# Side-chain replacements in a minibinder for TsaE

Target, the tRNA threonylcarbamoyladenosine biosynthesis protein TsaE from Bacillales: MVELTFDSKSVEDTNRLAEQVARIVQPGDVLALKGDLGAGKTTFTQAFARALGVQERVNSPTFTLIKEYRGRIPLYHMDLYRLNGEEEAAALGLEEYFDGEGVCIVEWADRLGEALPKDVVHITMEETSPHTRRIRVWGTDGPGCDRVKELLEA

Starting binder, an 81-residue helical minibinder: QHLSSYELALEYRELKAKVKIAYLILMELEDEYEEAKAEGDKEDMEVIEEIAEKVQKRVSKIMAQIKEVKEMMKEEAEKAQ

Here is the predicted structure of the unmutated complex.
């Protein structure tokens, strides 16, 4: 397990971290994003997408589970709040996105249970005050660990 | 119900295909909704929301059927050991 902890004092700080993560992600990477409402998930996601060169405004899907965007590599934004477990993930073929040519940013990844790859990058965001956030970036296996090591070295 | 393992596997595949089709429809509706929102077309947004809700209800029904078929497949596998 490798972990980076970042104390964000502003939207600009959160943007800066998102930009750093965007510089090091590679095709096939999965980012599991967790945090309560107001924790900065939208700020992070939008800055991450912009840093990948995505031209559209990135928003959580309204009806579907996945929205696809084009940056320097494909970006798949997943919000799995409505997902009914591993069987629905299998029926939808979500693993094809995880194994694909782009990067996935996944909200509510807990809904995947055992279907979530072990080699993901976890990003946990916690509001510590109205203007501050604690952001943990961590991985336990393979690319997840490698990406966090790269962030620590940057 | 007296479905064989083969018949259960076939029904499972058909239900998965129906779920995939429903989600393709939702993805298209998502794109149309974003266009309507960008244009400020509230009337079109309401129509799209109504259609999407019906499709989402259909997905829920199909997922319930998938769950039931999977349980029947498990029971059949246990009998065959």
């Amino acid at each position: 397990m490798v972990e980076l902890t970042f104390d964000s004092k502003s939207v600009e700080d959160t943007n800066r971290l998102a930009e750093q993560v965007a510089r090091i992600v590679q095709p096939g990477d999965v980012l599991a994003l967790k945090g309560d409402l107001g924790a900065g998930k939208t700020t992070f996601t939008q800055a991450f997408a912009r840093a990948l060169g995505v031209q559209e405004r990135v928003n959580s899907p309204t009806f579907t589970l996945i929205k696809e965007y084009r940056g320097r590599i494909p970006l798949y934004h997943m919000d799995l709040y409505r997902l009914n477990g591993e069987e629905e993930a299998a029926a939808l073929g979500l693993e094809e996105y995880f194994d694909g040519e782009g990067v996935c940013i996944v909200e509510w990844a807990d809904r995947l249970g055992e279907a979530l790859p072990k080699d993901v990058v976890h990003i946990t965001m916690e509001e510590t005050s109205p203007h501050t956030r604690r952001i943990r970036v961590w991985g336990t296996d393979g690319p997840g660990c490698d990406r966090v090591k790269e962030l620590l070295e940057a | 119900q007296h479905l064989s393992s083969y018949e259960l596997a076939l029904e499972y595949r058909e239900l998965k295909a129906k779920v995939k089709i429903a989600y393709l429809i939702l993805m298209e509706l998502e794109d149309e909704y974003e266009e309507a929102k960008a244009e400020g077309d509230k009337e079109d947004m309401e129509v799209i929301e109504e259609i999407a809700e019906k499709v989402q209800k259909r997905v829920s029904k199909i997922m319930a059927q998938i769950k039931e078929v999977k349980e029947m497949m498990k029971e059949e596998a246990e009998k065959a050991q």

The target site spans a loop and strand from Pro61 to Lys67, the loop residues Arg82 and Asn84, and a helix bearing Glu86, Glu87, Glu88, Ala91 and Leu92. All structures and outcomes here are computed, with no experimental confirmation. Each round makes replacements in the best binder so far, called the parent sequence.

## Round 1

Tyrosine 23 to valine and leucine 26 to alanine. Tyr23 rests on target Leu65 and Leu92 and hydrogen-bonds to Glu88; Leu26 meets target Thr64. True or false: these replacements weaken binding.

Prediction: True, it weakens, and the binder has no reliable placement. Both smaller side chains probably leave gaps.

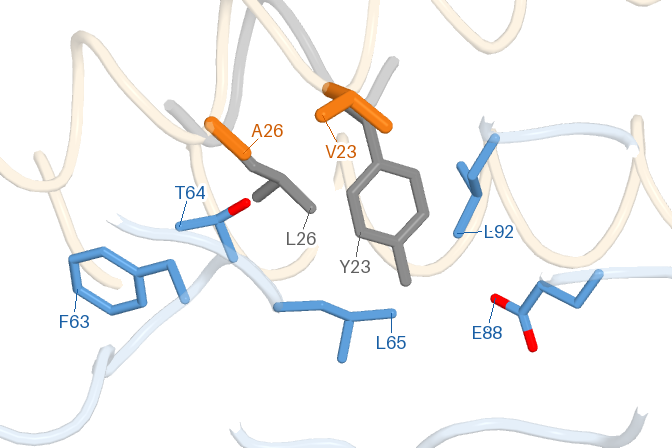
Tyrosine 23 to valine and leucine 26 to alanine near target Thr64, Leu65 and Leu92, with old side chains gray, new ones orange and target residues blue. In every panel, a dashed line is a polar contact in that particular model; a bond that most other predictions lack is treated as absent in the text.

## Round 2

Lysine 16 to proline, tyrosine 33 to leucine and glutamine 56 to tyrosine. Lys16 touches target Ala91, Tyr33 lies against target Phe63, and Gln56 hydrogen-bonds to that phenylalanine's backbone. Is this a better binder than the parent sequence?

Prediction: No, it is poorer, with an uncertain pose. Proline may distort the first helix, while the other replacements may disturb the hold on Phe63.

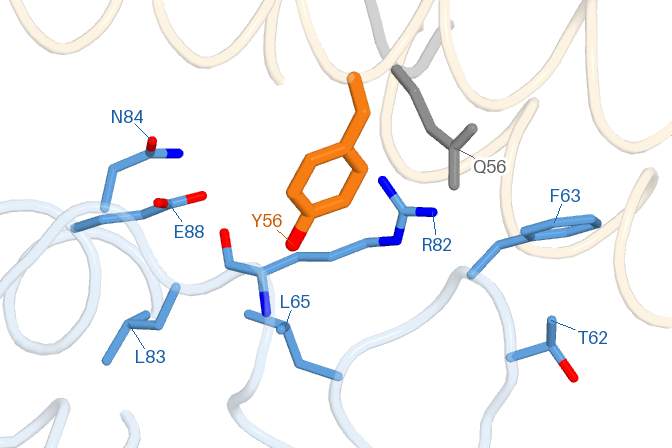
Glutamine 56 to tyrosine near target Phe63, Leu65 and Arg82.

## Round 3

Glutamate 30 to leucine and lysine 70 to proline. Glu30 hydrogen-bonds to the target backbone from Thr62 through Thr64; Lys70 forms a salt bridge with target Glu87. Does the association weaken or strengthen?

Prediction: It weakens greatly, and no dependable pose emerges. Leucine cannot supply those hydrogen bonds, and proline removes a charge and may bend the second helix.

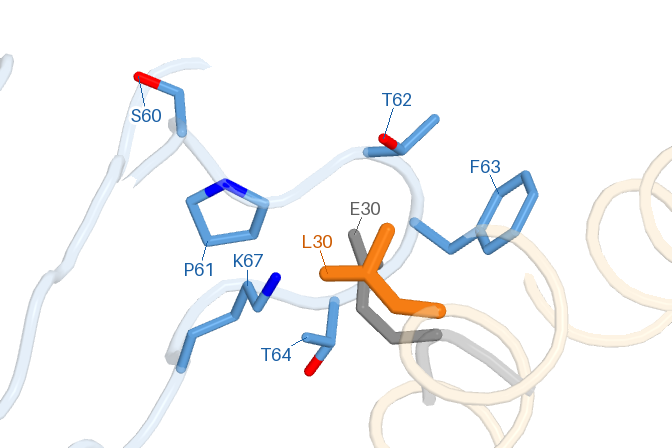
Glutamate 30 to leucine, overlaid on the parent pose, beside target Thr62, Phe63 and Thr64.

## Round 4

Lysine 16 to valine and glutamate 49 to arginine. Lys16 contacts target Ala91, and Glu49 contacts target Phe63. Is the variant worse at binding?

Prediction: No, it is better, and becomes the parent sequence. Both contacts persist, although binder Ile48 leaves Phe63. Valine plausibly suits the small nonpolar Ala91, and arginine can lie favorably against an aromatic ring. Either could explain the gain.

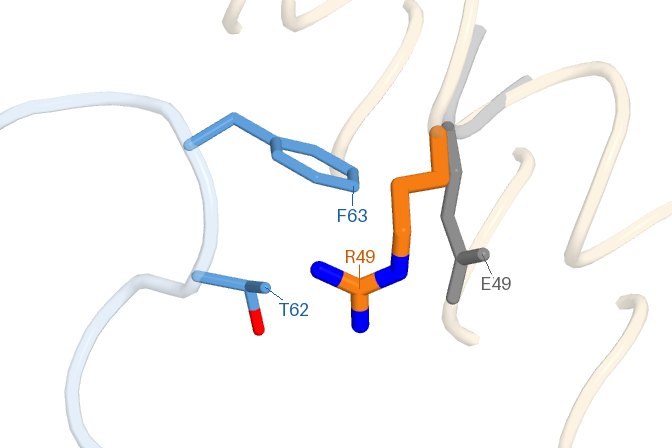
Glutamate 49 to arginine beside target Thr62 and Phe63.

## Round 5

Lysine 20 to isoleucine and tyrosine 23 to valine. Lys20 grazes target Ala91; Tyr23 spans target Thr64, Leu65, Glu88 and Leu92. Is recognition compromised?

Prediction: Yes, severely, with no trustworthy pose. Valine 23 again accompanies a loss, suggesting that it is too short to span this patch, although it is never tested alone.

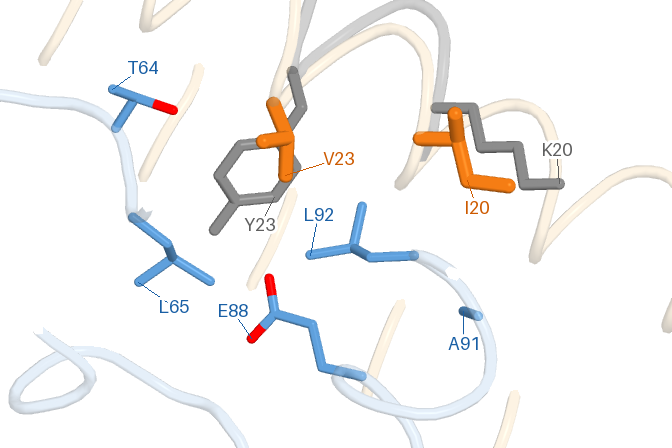
Tyrosine 23 to valine and lysine 20 to isoleucine, overlaid on the parent pose, near target Leu65, Ala91 and Leu92.

## Round 6

Glutamate 30 to serine and glutamine 56 to serine. Both original residues hydrogen-bond to the backbone of the target loop around Phe63. Would this help or hurt the interaction?

Prediction: Hurt, and the pose is unresolved. Serine is polar but probably too short to reach the loop from either helix.

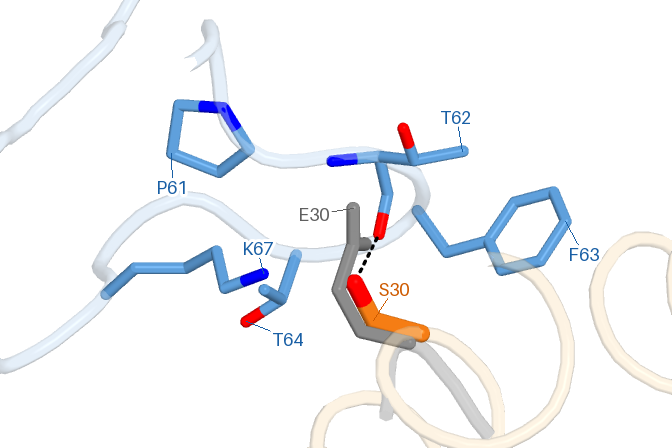
Glutamate 30 to serine beside target Thr62, Phe63 and Thr64.

## Round 7

Leucine 26 to tyrosine and serine 60 to alanine. Leu26 sits against target Thr64, while Ser60 only brushes target Asn84. True or false: the binder becomes weaker.

Prediction: True, much weaker, without a credible placement. A tyrosine ring may crowd the loop around Thr64.

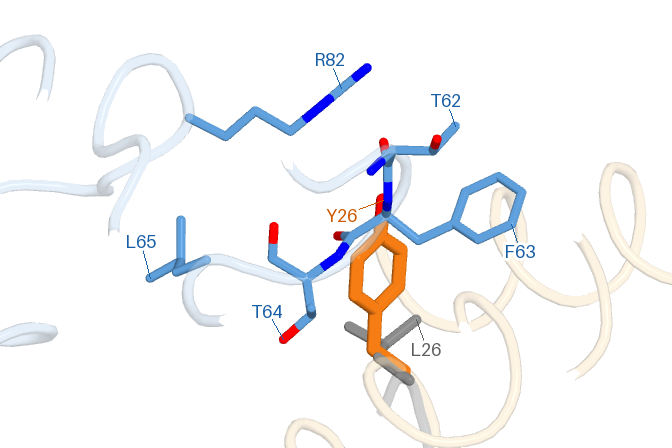
Leucine 26 to tyrosine, overlaid on the parent pose, near target Phe63, Thr64 and Leu65.

## Round 8

Arginine 49 to glutamine, alanine 52 to glutamine and methionine 63 to isoleucine. Arg49 and Ala52 flank target Phe63; Met63 lies against target Asn84, Glu87 and Glu88. Does this bind better than the parent sequence?

Prediction: No, far more poorly, and its position is uncertain. Glutamine 52 may take up room that Phe63 needs, but the three effects cannot be separated here.

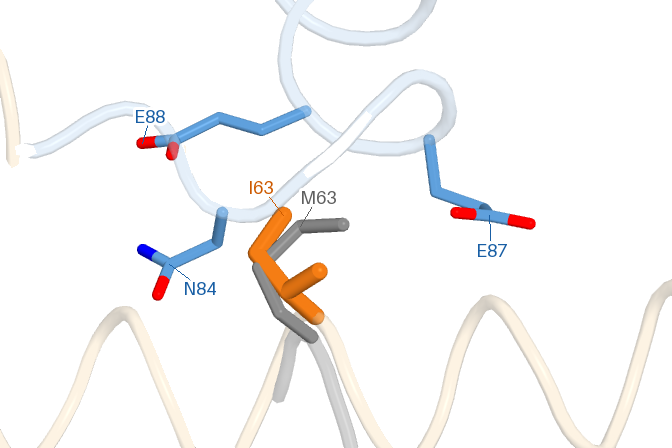
Methionine 63 to isoleucine near target Asn84, Glu87 and Glu88.

## Round 9

Lysine 20 to glutamate and arginine 49 to proline. Lys20 lightly touches target Ala91, and Arg49 rests on target Phe63. Does the association weaken or strengthen?

Prediction: It weakens sharply, leaving no reliable pose. Proline may disrupt the helix beside Phe63, and glutamate may be repelled by the target's acidic helix.

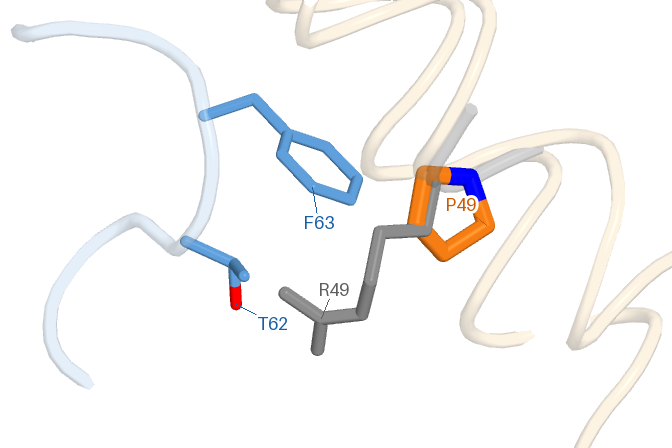
Arginine 49 to proline, overlaid on the parent pose, beside target Thr62 and Phe63.

## Round 10

Arginine 49 to lysine and alanine 52 to lysine. Both original residues contact target Phe63. Is this variant worse at binding?

Prediction: Yes, far worse, with no convincing pose. Keeping a positive charge at 49 does not protect this variant. Lysine lacks arginine's flat end group, and at 52 it may crowd the ring.

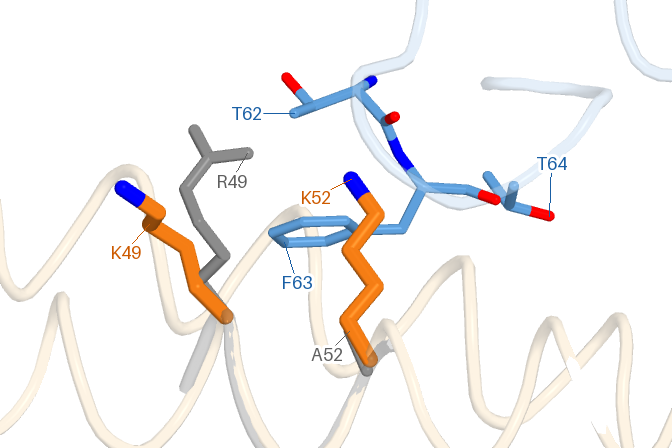
Arginine 49 to lysine and alanine 52 to lysine, overlaid on the parent pose, around target Phe63.

## Round 11

Lysine 20 to tyrosine, serine 60 to glutamate and methionine 63 to valine. Lys20 and Ser60 skim target Ala91 and Asn84, respectively; Met63 contacts target Asn84, Glu87 and Glu88. Is recognition compromised?

Prediction: Yes, badly, and the pose is undetermined. Glutamate adds negative charge near an acidic patch, valine may underfill Met63's space, and tyrosine may be too bulky.

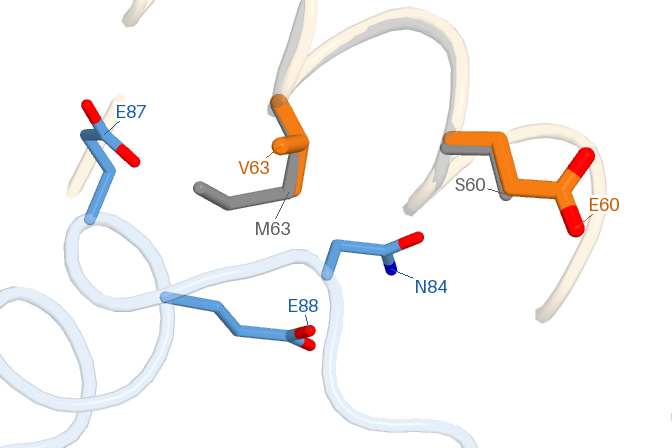
Methionine 63 to valine and serine 60 to glutamate, overlaid on the parent pose, near target Asn84, Glu87 and Glu88.

## Round 12

Glutamate 34 to lysine and methionine 63 to aspartate. Glu34 grazes target Thr62 and Lys67, while Met63 covers target Asn84, Glu87 and Glu88. Would this help or hurt?

Prediction: Hurt a great deal, with no dependable placement. Each replacement brings like charges together, so repulsion is a likely cause.

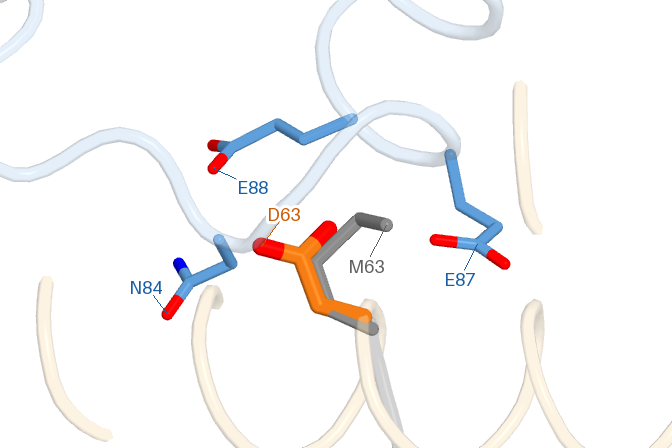
Methionine 63 to aspartate, overlaid on the parent pose, near target Asn84, Glu87 and Glu88.

## Round 13

Tyrosine 23 to phenylalanine and leucine 26 to glutamine. Tyr23 lies across target Leu65 and Leu92 and hydrogen-bonds to Glu88; Leu26 touches target Thr64. True or false: binding weakens.

Prediction: True, by a wide margin, and no pose is reliable. The ring remains, so the missing hydroxyl or the more polar residue 26 may be responsible.

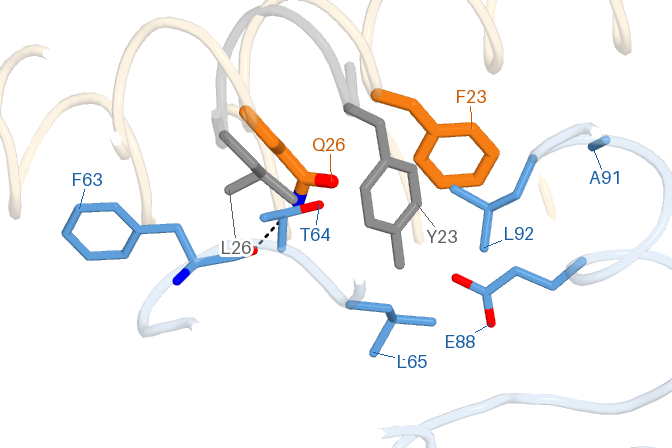
Tyrosine 23 to phenylalanine and leucine 26 to glutamine near target Thr64, Leu65 and Glu88.

## Round 14

Methionine 27 to valine, glutamate 43 to lysine and methionine 63 to isoleucine. Met27 contacts target Thr64, Glu43 has no steady partner, and Met63 meets target Asn84, Glu87 and Glu88. Is this a better binder than the parent sequence?

Prediction: Yes, and it becomes the new parent sequence. Ile63 keeps methionine's partners, Val27 just reaches Thr64, and Lys43 makes no lasting contact. Binder Val19, Tyr33 and Ile48 gain packing while Tyr23 and Leu26 lose some, so the contacts single out no cause. Isoleucine's acceptance here suggests that the glutamines drove the loss in round 8.

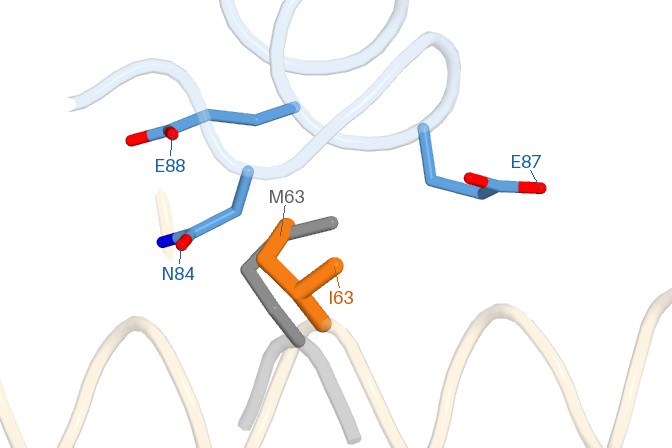
Methionine 63 to isoleucine beside target Asn84, Glu87 and Glu88.

## Round 15

Glutamate 30 to tryptophan and alanine 52 to valine. Glu30 hydrogen-bonds along target Thr62 to Thr64 and pairs with target Lys67; Ala52 touches target Phe63. Does the association weaken or strengthen?

Prediction: It weakens markedly. Trp30 lies against target Asn59, Pro61 and Phe63 but makes none of glutamate's polar bonds. Val52 still meets Phe63, while binder Ile48 and Arg49 lose it. The new packing apparently cannot offset these losses.

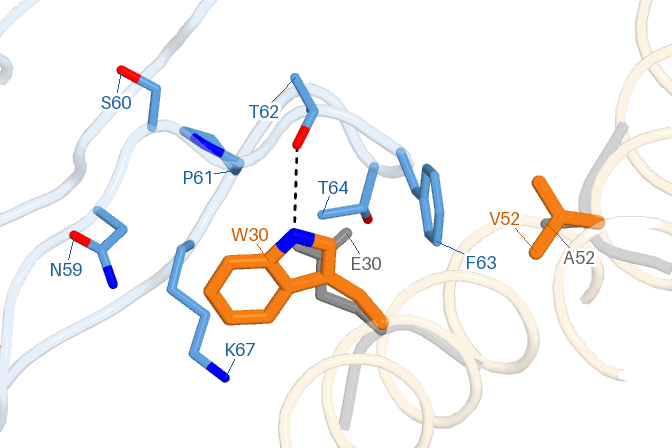
Glutamate 30 to tryptophan and alanine 52 to valine near target Asn59, Pro61 and Phe63.

## Round 16

Leucine 29 to lysine and glutamate 34 to aspartate. Leu29 skims target Phe63, and Glu34 skims target Thr62 and Lys67. Is the variant worse at binding?

Prediction: No, it is better, and is carried forward. Asp34 forms a salt bridge with target Lys67, while Lys29 remains peripheral. Binder Gln56 gains packing on Phe63 and the binder's own Lys67 hydrogen-bonds to target Asn84, although binder Val19 and Ile48 lose contacts. The shorter acid may place its charge better, but its contribution is not isolated.

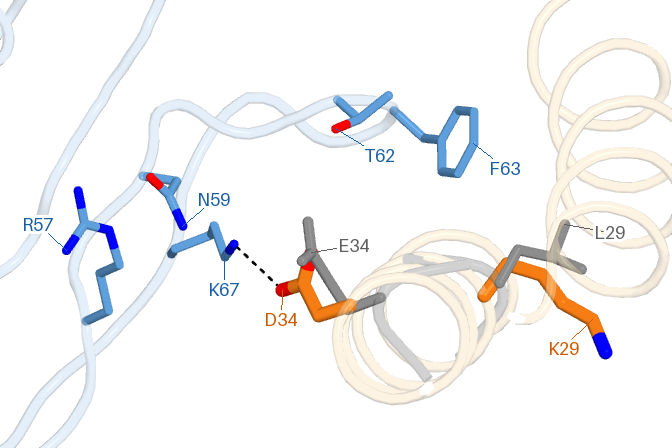
Glutamate 34 to aspartate and leucine 29 to lysine near target Thr62, Phe63 and Lys67.

## Round 17

Valine 27 to serine, valine 59 to methionine and serine 60 to alanine. Val27 contacts target Thr64; Val59 and Ser60 brush target Glu88 and Asn84, respectively. Is recognition compromised?

Prediction: No, it is essentially unchanged, and the parent sequence stays. All three new residues touch the target only lightly. Binder Leu26 gains packing, perhaps balancing a hydrogen bond lost between Glu30 and target Thr62. Tolerance of Ala60 points to Tyr26 as the likelier problem in round 7.

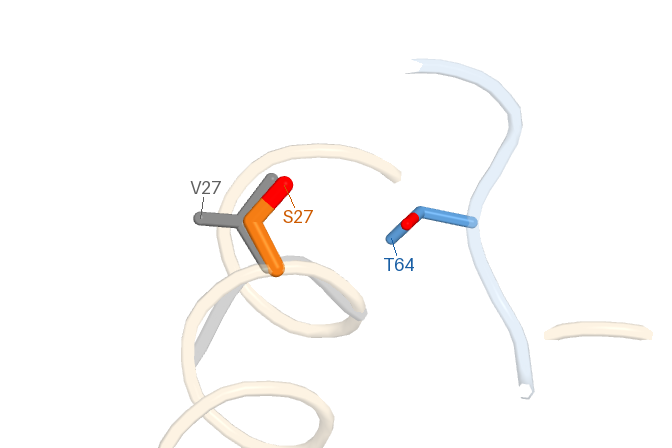
Valine 27 to serine beside target Thr64.

## Round 18

Aspartate 44 to arginine and serine 60 to aspartate. Asp44 has no steady target contact, and Ser60 grazes target Asn84. Would this help or hurt?

Prediction: Hurt. Arg44 finds no stable partner, and Asp60 still only grazes Asn84. Binder Lys29 and Ile48 gain packing on target Phe63, but Gln56 loses its hold there and Lys70 loses a salt bridge to target Glu86. As in round 11, an acid at 60 may sit poorly near the target's glutamates.

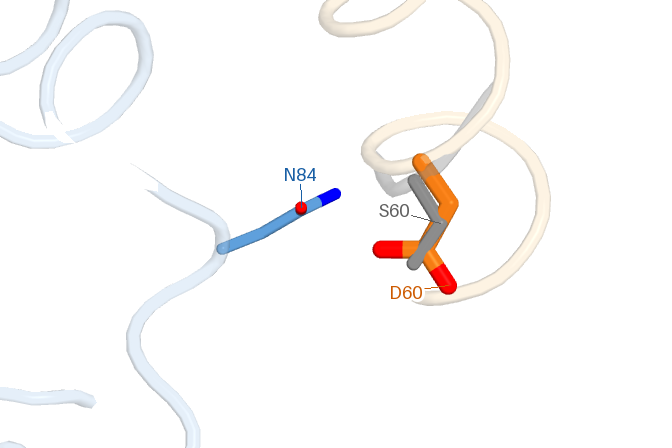
Serine 60 to aspartate beside target Asn84.

## What the target wants

The best design comes from round 16 and combines the replacements of rounds 4, 14 and 16. Its modelled interface is confident, and it is predicted to bind far better than the start.

Final sequence: QHLSSYELALEYRELVAKVKIAYLILVEKEDEYDEAKAEGDKKDMEVIREIAEKVQKRVSKIIAQIKEVKEMMKEEAEKAQ

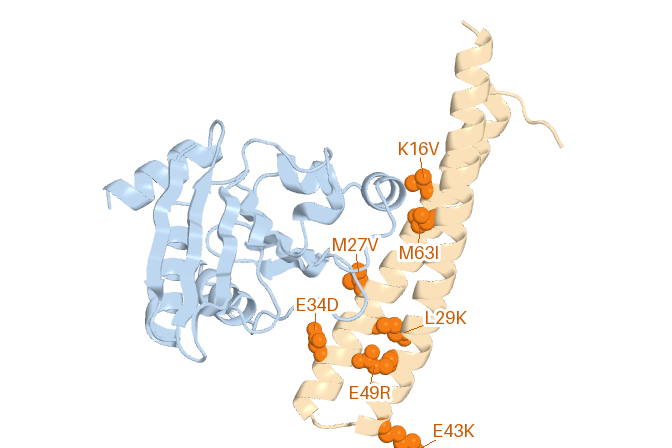
The final complex, with the target pale blue, the binder pale orange and side chains that differ from the start as orange spheres.

The predictions favor a close fit around the target's Thr62 to Thr64 loop. Binder Glu30 and Gln56 offer polar groups long enough to reach its backbone, while Tyr33, Arg49 and a small Ala52 surround target Phe63. Binder Tyr23 covers target Leu65 and Leu92 and, in the final model, hydrogen-bonds to the backbone of Leu65 and Ile66.

Around this core, they favor nonpolar binder residues at 16, 26, 63 and 66, an acid at 34 facing target Lys67, and lysines at 67 and 70 facing target Asn84 and the acidic helix. Binder positions 27 and 59 appear more forgiving.

Since replacements always come in groups, individual warnings remain inferences. The predictions disfavor replacing binder Tyr23, Leu26 or Glu30, enlarging Ala52, putting prolines in the helices, and placing acids at 20, 60 or 63 near the target's glutamates.